# Tuning a minibinder's interface with HPr

The target is the bacterial phosphocarrier protein HPr.

Target sequence: MFPKKQPILLPERQKPQPQCGGREQFMKQFVYTITDENGIHARPAGQLVQAAKAYESEITLTKGDKTASAKKLFALMGLGVKQGDPVTVTVEGSDEAEAAAGVEAFLKANL

Starting binder: SRKERLKRKLIKKFKDIGFEEKDMNVRLMIEEINEIKEEDLDEEFYLKTAEKTKPQFIETKKNQ

Predicted structure:
Amino acid sequence: MFPKKQPILLPERQKPQPQCGGREQFMKQFVYTITDENGIHARPAGQLVQAAKAYESEITLTKGDKTASAKKLFALMGLGVKQGDPVTVTVEGSDEAEAAAGVEAFLKANL
Amino acid sequence: SRKERLKRKLIKKFKDIGFEEKDMNVRLMIEEINEIKEEDLDEEFYLKTAEKTKPQFIETKKNQ
């Protein structure tokens, strides 16, 4: 039975319009679980901001209901991320592939 | 001005917990505040966030 007029919000397989994976993707997104015993505190927050500013893409971290730009130091610290907290990283821009890879590498190496 | 008072307070707080004024975090903080319009400045947010800030490394001068 194929749907004709049912707006179904499925996470992946059935969409109301055709969707190609790959080139039409307008952002990168991944989840990282913080392992640093102090969470995202001032020193790694500042280092992350500097790493993020190297990229043209917008980079944001989301924890629960809060979202913060990775290019704003106090916004990042205001998230209140602690050890064991999952954060969703969203990257969108012309260099989003490089930015997403760089941010993920930074998180794994420092947080 | 409100921005200048806020920047001085935050710089003092960062120095008290071990950050030098030339530290990247201090410079990033100043730049962030400078970008905010004075009418949109939430001084309490920045002060409370700074109070929760703890340095991971309190020794910045470590020689043998």
């Amino acid at each position: 039975m194929f749907p004709k007029k049912q707006p179904i919000l499925l996470p992946e397989r059935q969409k109301p319009q055709p969707q190609c994976g790959g080139r039409e993707q307008f952002m990168k997104q991944f989840v990282y679980t913080i392992t640093d015993e102090n969470g995202i505190h001032a020193r790694p927050a500042g280092q992350l901001v500097q790493a993020a500013k190297a990229y043209e893409s917008e980079i944001t971290l989301t924890k629960g209901d809060k979202t913060a730009s990775a290019k704003k130091l106090f916004a990042l610290m205001g998230l209140g991320v602690k050890q064991g907290d999952p954060v969703t990283v969203t990257v969108e821009g012309s260099d989003e592939a490089e930015a997403a890879a760089g941010v993920e590498a930074f998180l794994k190496a420092n947080l | 001005s409100r921005k200048e008072r806020l920047k001085r307070k935050l710089i003092k707080k960062f120095k008290d917990i071990g950050f030098e004024e030339k530290d990247m975090n201090v410079r990033l903080m100043i730049e962030e505040i400078n970008e905010i319009k004075e009418e949109d400045l939430d001084e309490e947010f920045y002060l409370k966030t700074a109070e929760k800030t703890k340095p991971q490394f309190i020794e910045t001068k470590k020689n043998q």

All structures and outcomes come from comparing computed models, not from measurement.

## The binder's second and third helices

With T49I and Q56F in helix 3, the binder is predicted to bind less avidly than the starting design, which remains the template, the best design so far. In that template, T49 rests against target F74 and M77, and Q56 hydrogen-bonds to target H41. Phenylalanine cannot make that bond, but the variant has no reliable docked model to show which mutation matters.

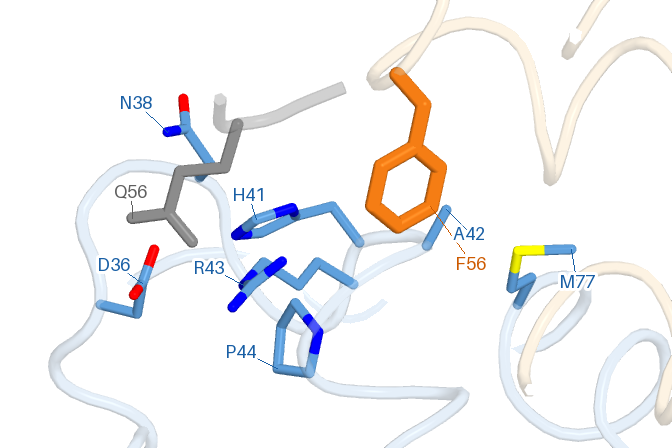
Q56F overlaid on the earlier pose near target N38, H41 and A42, with the old side chain gray, the new one orange and target residues blue. Each close-up shows one of several predicted models, with close polar atoms joined by dashes; the text follows the consensus of the predictions, so the two can differ.

Benchmarked against the template, the E35Q and F57Y variant ranks about equally for predicted binding and is not kept. Neutralizing binder E35 in helix 2 removes its salt bridge to target K72, which suggests that this pairing is dispensable here. Neither ring at binder position 57 touches the target consistently.

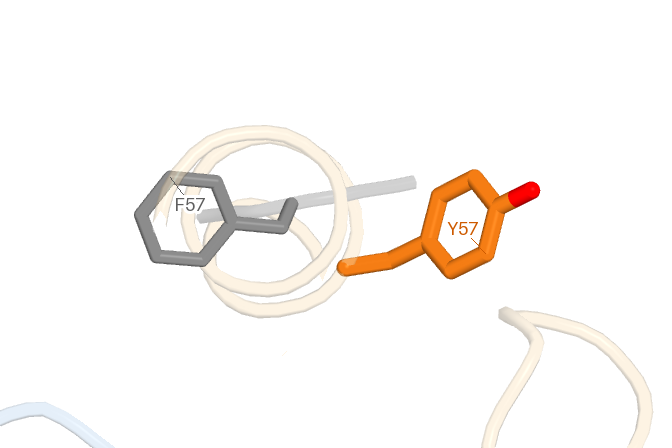
F57Y, with the old binder overlaid on the new pose and no target residue close enough to draw.

M24Q, compared with the template, is predicted to preserve affinity. The helix 2 methionine lies against target G46, Q47 and Q50, whereas glutamine keeps only Q50. A new contact between binder F45 and target G78 may compensate. The template keeps M24.

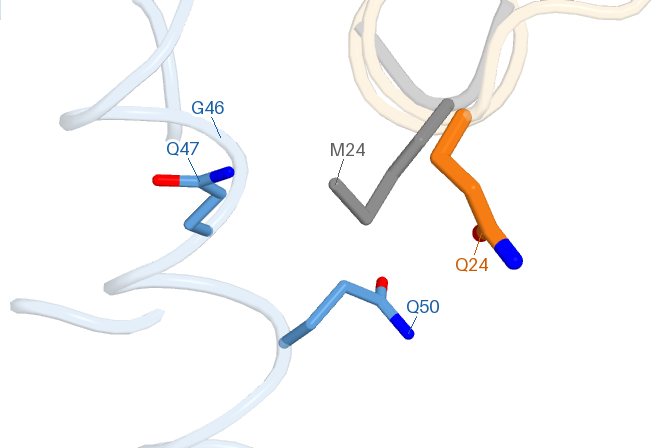
M24Q beside target G46, Q47 and Q50.

Here T53M, in helix 3, is examined. Modelled binding is essentially unaffected, and the template stands. Threonine only grazes target A42 and M77, while the longer methionine reaches L73, F74 and M77. Other contacts form too, but binder F19 loses target A42 and binder T49 loses target M77, perhaps cancelling the gains.

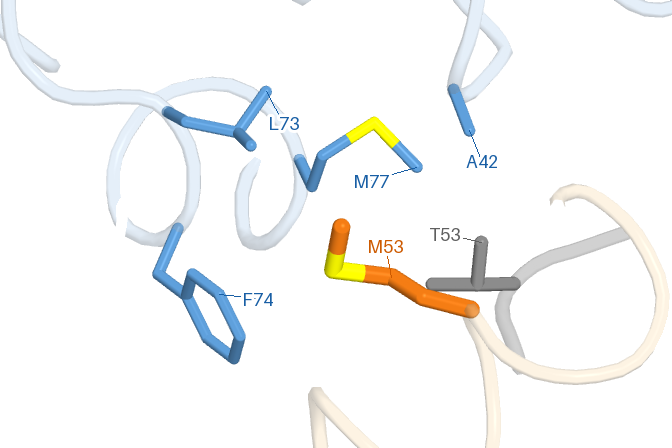
T53M among target A42, L73, F74 and M77.

## Around target K72 and F74

With L10F and Y46F, the binder is expected to hold the target less tightly. In the template, L10 in helix 1 brushes target F74, and Y46 in helix 3 leans on the same ring. Crowding at position 10 or loss of the tyrosine hydroxyl could be responsible, but the variant's placement is too uncertain to tell.

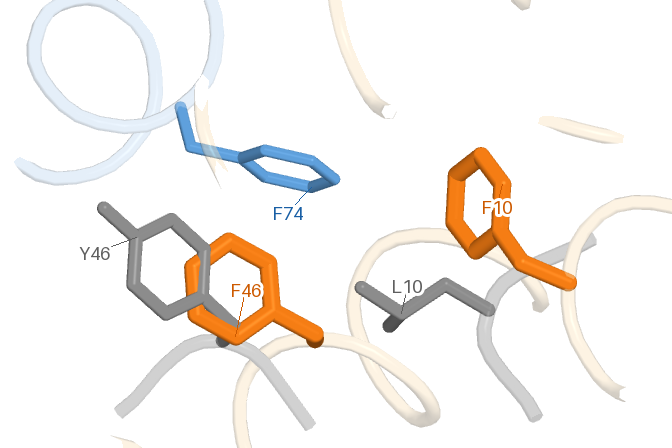
Y46F and L10F around target F74.

Set against the template, the E32W variant ranks lower for predicted binding. Binder E32, in helix 2, lies against target K72 and F74 and hydrogen-bonds to the backbone of L73 and F74. A carboxylate readily accepts bonds from backbone NH groups. Bulky tryptophan cannot take over that role, which probably explains why the variant finds no dependable fit.

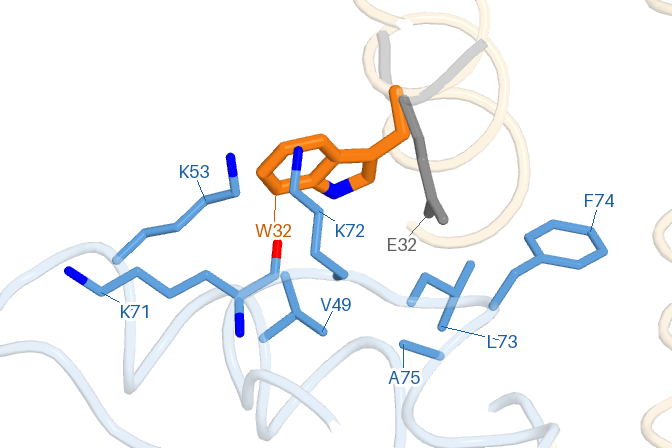
E32W overlaid on the earlier pose near target K72, L73, F74 and A75.

E32I with K54M, compared with the template, is predicted to reduce affinity. No clear binding mode emerges. Binder K54 has no stable target contact to lose, so the likelier cause is isoleucine, whose hydrocarbon side chain cannot bond to the target backbone.

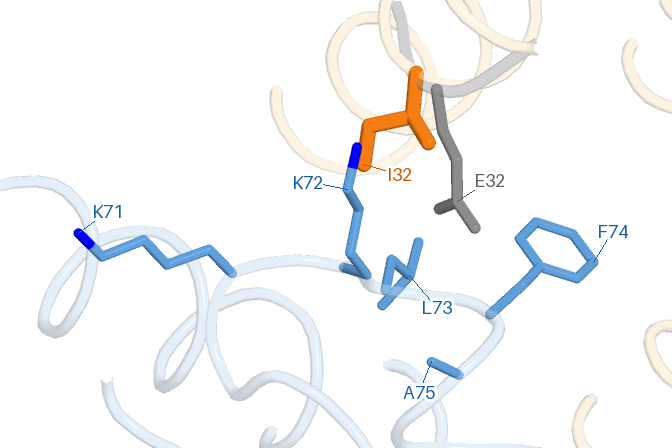
E32I overlaid on the earlier pose beside target K71 through A75.

Here E35R and Y46F are examined together. Computed binding is diminished, and the docking becomes uncertain. Arginine puts a positive charge where glutamate pairs with target K72, and repulsion may cost more than the earlier neutralization. However, Y46F, next to target F74, appears in another lower-ranked variant and could equally be the cause.

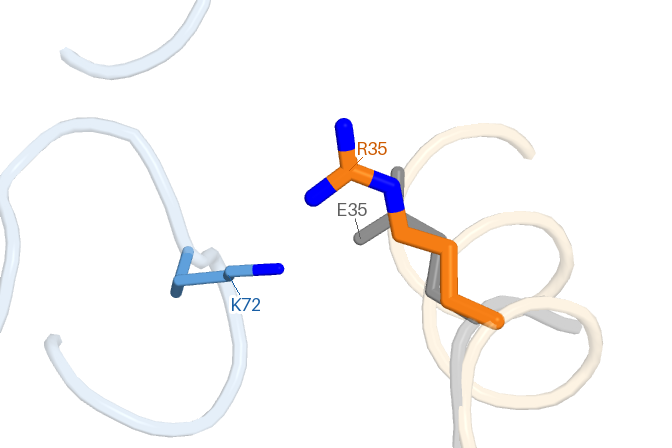
E35R overlaid on the earlier pose near target K72.

With E32N and Y46I, the binder is predicted to bind less avidly. Asparagine is polar but shorter than glutamate and uncharged, so it may miss the target backbone, while isoleucine removes an aromatic neighbour of target F74. The model cannot place the variant reliably, and the effects remain entangled.

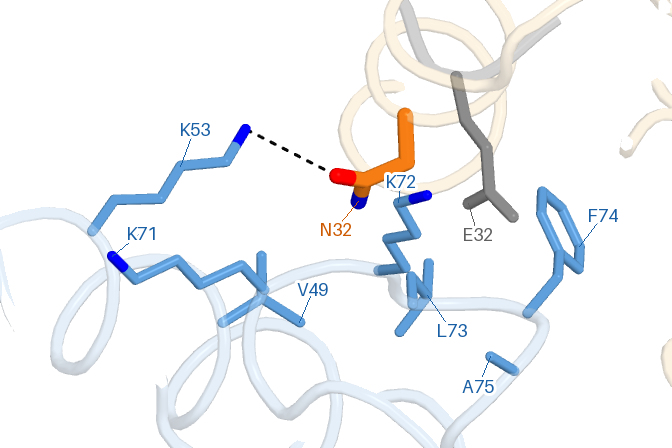
E32N near target K72, L73, F74 and A75.

Benchmarked against the template, the F45V variant ranks lower for predicted binding and lacks a well-defined bound position. Binder F45, in helix 3, normally presses against target F74. Valine is still hydrophobic, so the ring's size or shape seems to matter, either for that contact or for the binder's own fold.

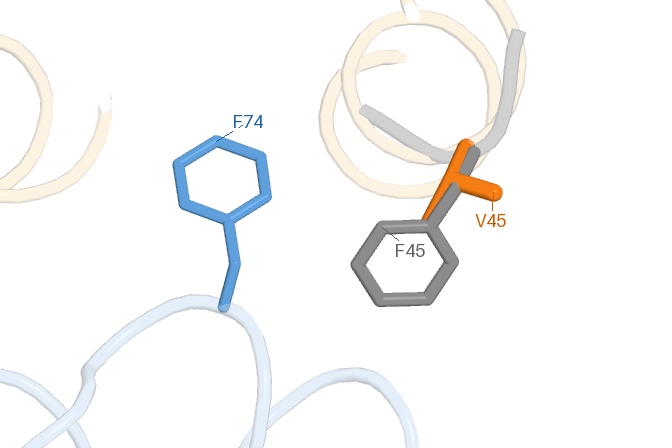
F45V overlaid on the earlier pose beside target F74.

F14Y with E32M, relative to the template, is predicted to reduce affinity sharply. Binder F14, in helix 1, touches target F74, and tyrosine adds a hydroxyl that may be costly to bury. Methionine roughly matches glutamate's length but lacks its carboxylate. No trustworthy complex is available to check either explanation.

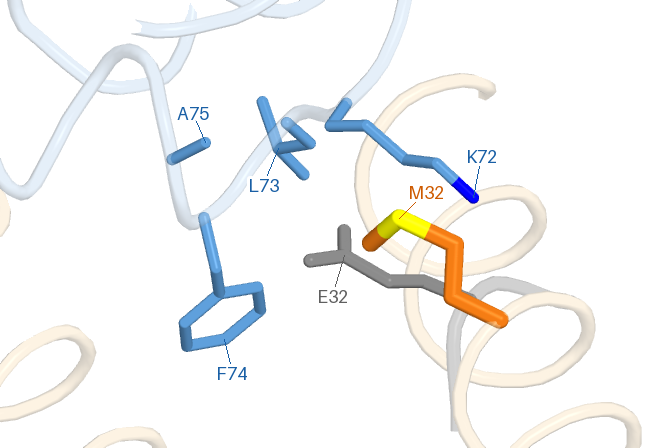
E32M overlaid on the earlier pose near target K72 through A75.

Here E32M is examined with Q56S. Predicted binding is greatly diminished, with no settled arrangement on the target. Methionine again gives up the bonds to the backbone of target L73 and F74, and serine is probably too short to reach target H41 as glutamine does. The starting design is still the template.

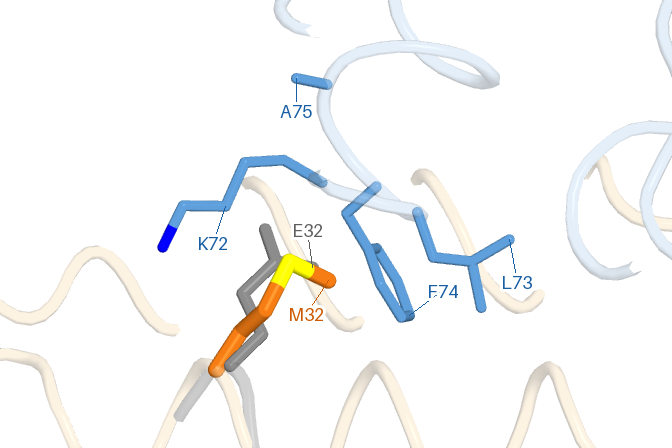
E32M overlaid on the earlier pose, facing target K72, L73, F74 and A75.

## Facing target H41, A42 and G46

With M24Y and N25L in helix 2, the binder is predicted to bind more avidly, and this variant becomes the template. Of methionine's target contacts, Y24 retains only G46. L25 gives up asparagine's hydrogen bond to the target A42 backbone and merely skims A42, G46 and L73.

These local losses do not explain the gain, but an accompanying shift in the binder's position might. Binder E35 now pairs with target K53, and binder Q56 bonds to the target A42 backbone and touches M77, although some other contacts lapse, including that of binder T49 with target M77. Neither mutation can be credited alone.

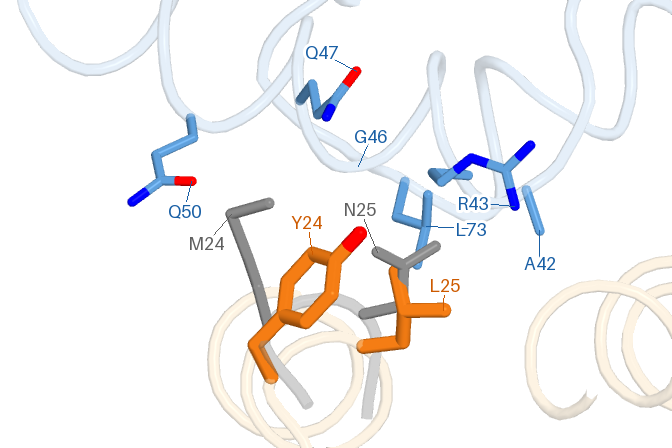
M24Y and N25L near target A42, G46, Q50 and L73.

Benchmarked against this new template, the T49I and Q56F variant ranks higher for predicted binding, and both mutations are carried forward. Where T49 touches only target F74, the more hydrophobic I49 also covers M77 and G78. F56 trades the A42 bond and the M77 contact for a seat against target N38 and H41. Binder E32 adds a bond to the backbone of target A75, while binder E35 releases target K53. The same pair ranks lower on the starting design, so its value appears to depend on the shift that comes with Y24 and L25.

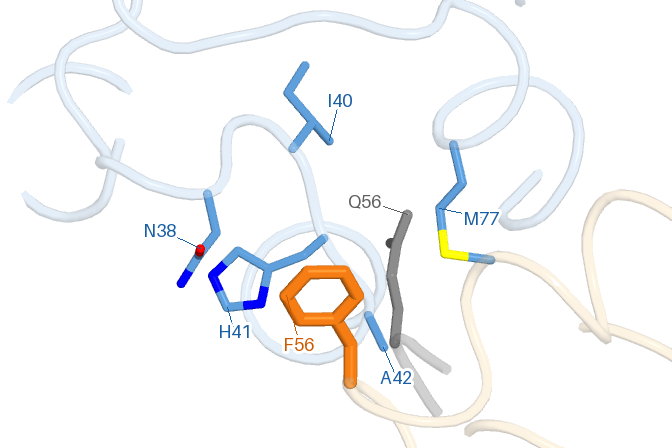
Q56F beside target N38, H41 and A42.

T53Q, compared with the template, is predicted to enhance affinity greatly. Threonine touches only target M77. Glutamine keeps that contact, reaches target H41 and hydrogen-bonds to the A42 backbone. Its amide plausibly takes over the role held earlier by binder N25 and then Q56. Elsewhere, binder E35 regains its salt bridge to target K72, and binder T60 leaves target R43. This variant becomes the template.

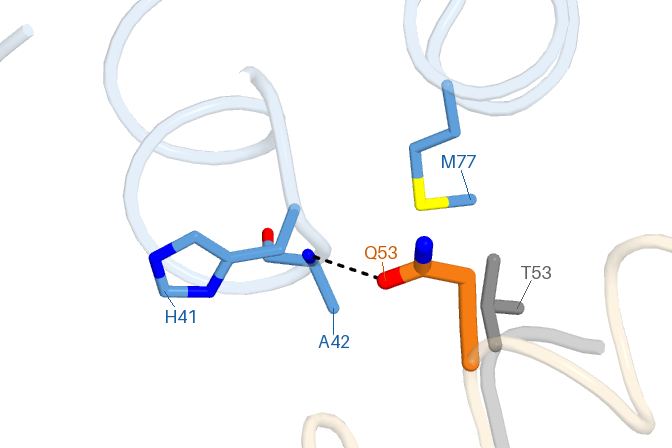
T53Q among target H41, A42 and M77.

## The ring and backbone of target F74

Here F14L and N63D are examined. Modelled binding is greatly diminished. The smaller L14 no longer holds target F74, and binder L10 picks up that contact, while binder L25 and L28 lose target L73. In helix 3, N63 only grazes target R43, and D63 makes no lasting contact. Loss of the ring is the likelier cause, though it is not tested alone.

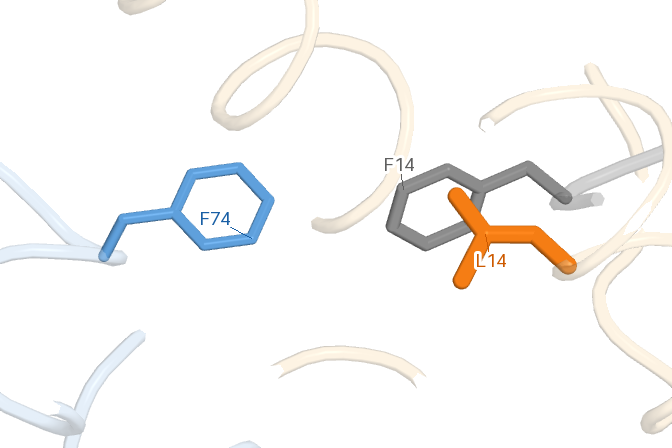
F14L beside target F74.

With E32G and Y46N, the binder is expected to bind far less avidly. Glycine has no side chain to bond with the backbone of target L73, F74 and A75, and it tends to loosen helices. Asparagine replaces a ring next to target F74. Either could explain why no convincing complex forms in the model.

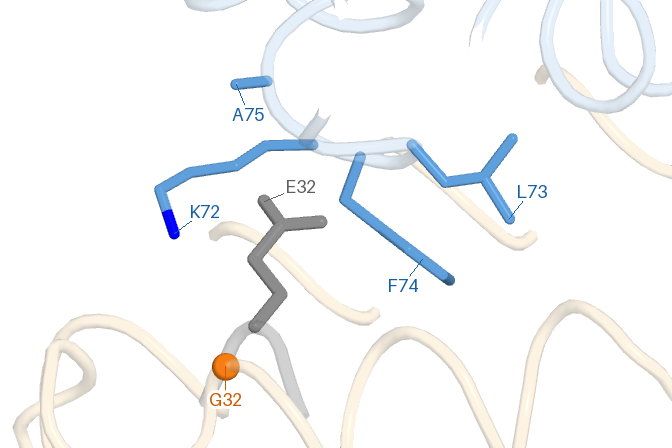
E32G overlaid on the earlier pose near target K72 through A75.

Against the same template, the E32R and Y46Q variant ranks far lower for predicted binding, and its placement is unresolved. Arginine donates hydrogen bonds where glutamate accepts them, and it may repel target K72. Glutamine, meanwhile, lacks the flat aromatic surface that tyrosine offers target F74.

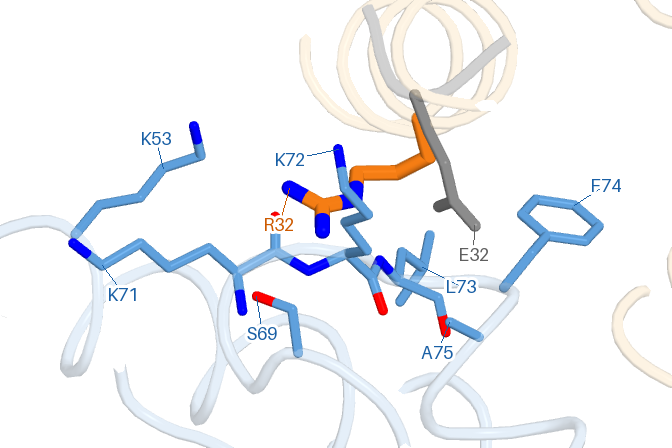
E32R overlaid on the earlier pose near target K53, K72, L73 and F74.

## The whole interface

The best design overall carries M24Y, N25L, T49I, T53Q and Q56F. It ranks far above the start for predicted binding, and its interface is modelled with confidence.

Final binder: SRKERLKRKLIKKFKDIGFEEKDYLVRLMIEEINEIKEEDLDEEFYLKIAEKQKPFFIETKKNQ

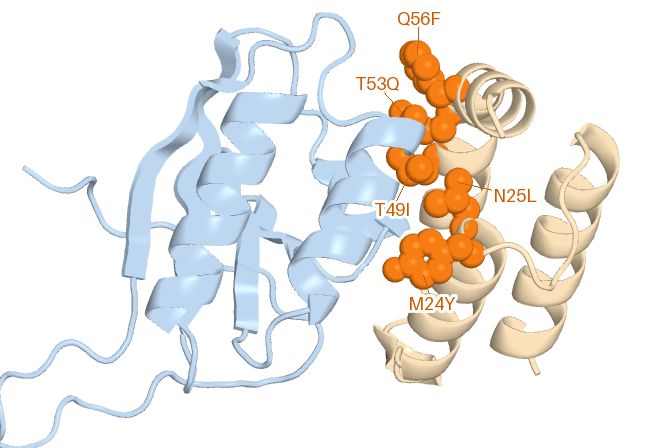
The final complex, with the target pale blue, the binder pale orange and side chains that differ from the start as orange spheres.

The predictions favor a hydrophobic pocket for target F74, built from binder F14, M29, F45, Y46, I49, A50 and F57. Beside it, they favor glutamate at binder position 32, bonded to the backbone of target L73, F74 and A75. Every variant that alters binder F14, E32, F45 or Y46 ranks lower, although only E32W and F45V isolate a position.

Near target H41 and A42, the models prefer a glutamine at binder position 53 that reaches the target backbone, flanked by nonpolar I49 and aromatic F56. That flanking pair helps only once binder Y24 and L25 are present. The salt bridge from binder E35 appears less important, at least in the starting design. The changes to avoid, on these predictions, are removing the carboxylate at binder position 32 and shrinking or otherwise altering the rings of binder F14, F45 and Y46 around target F74.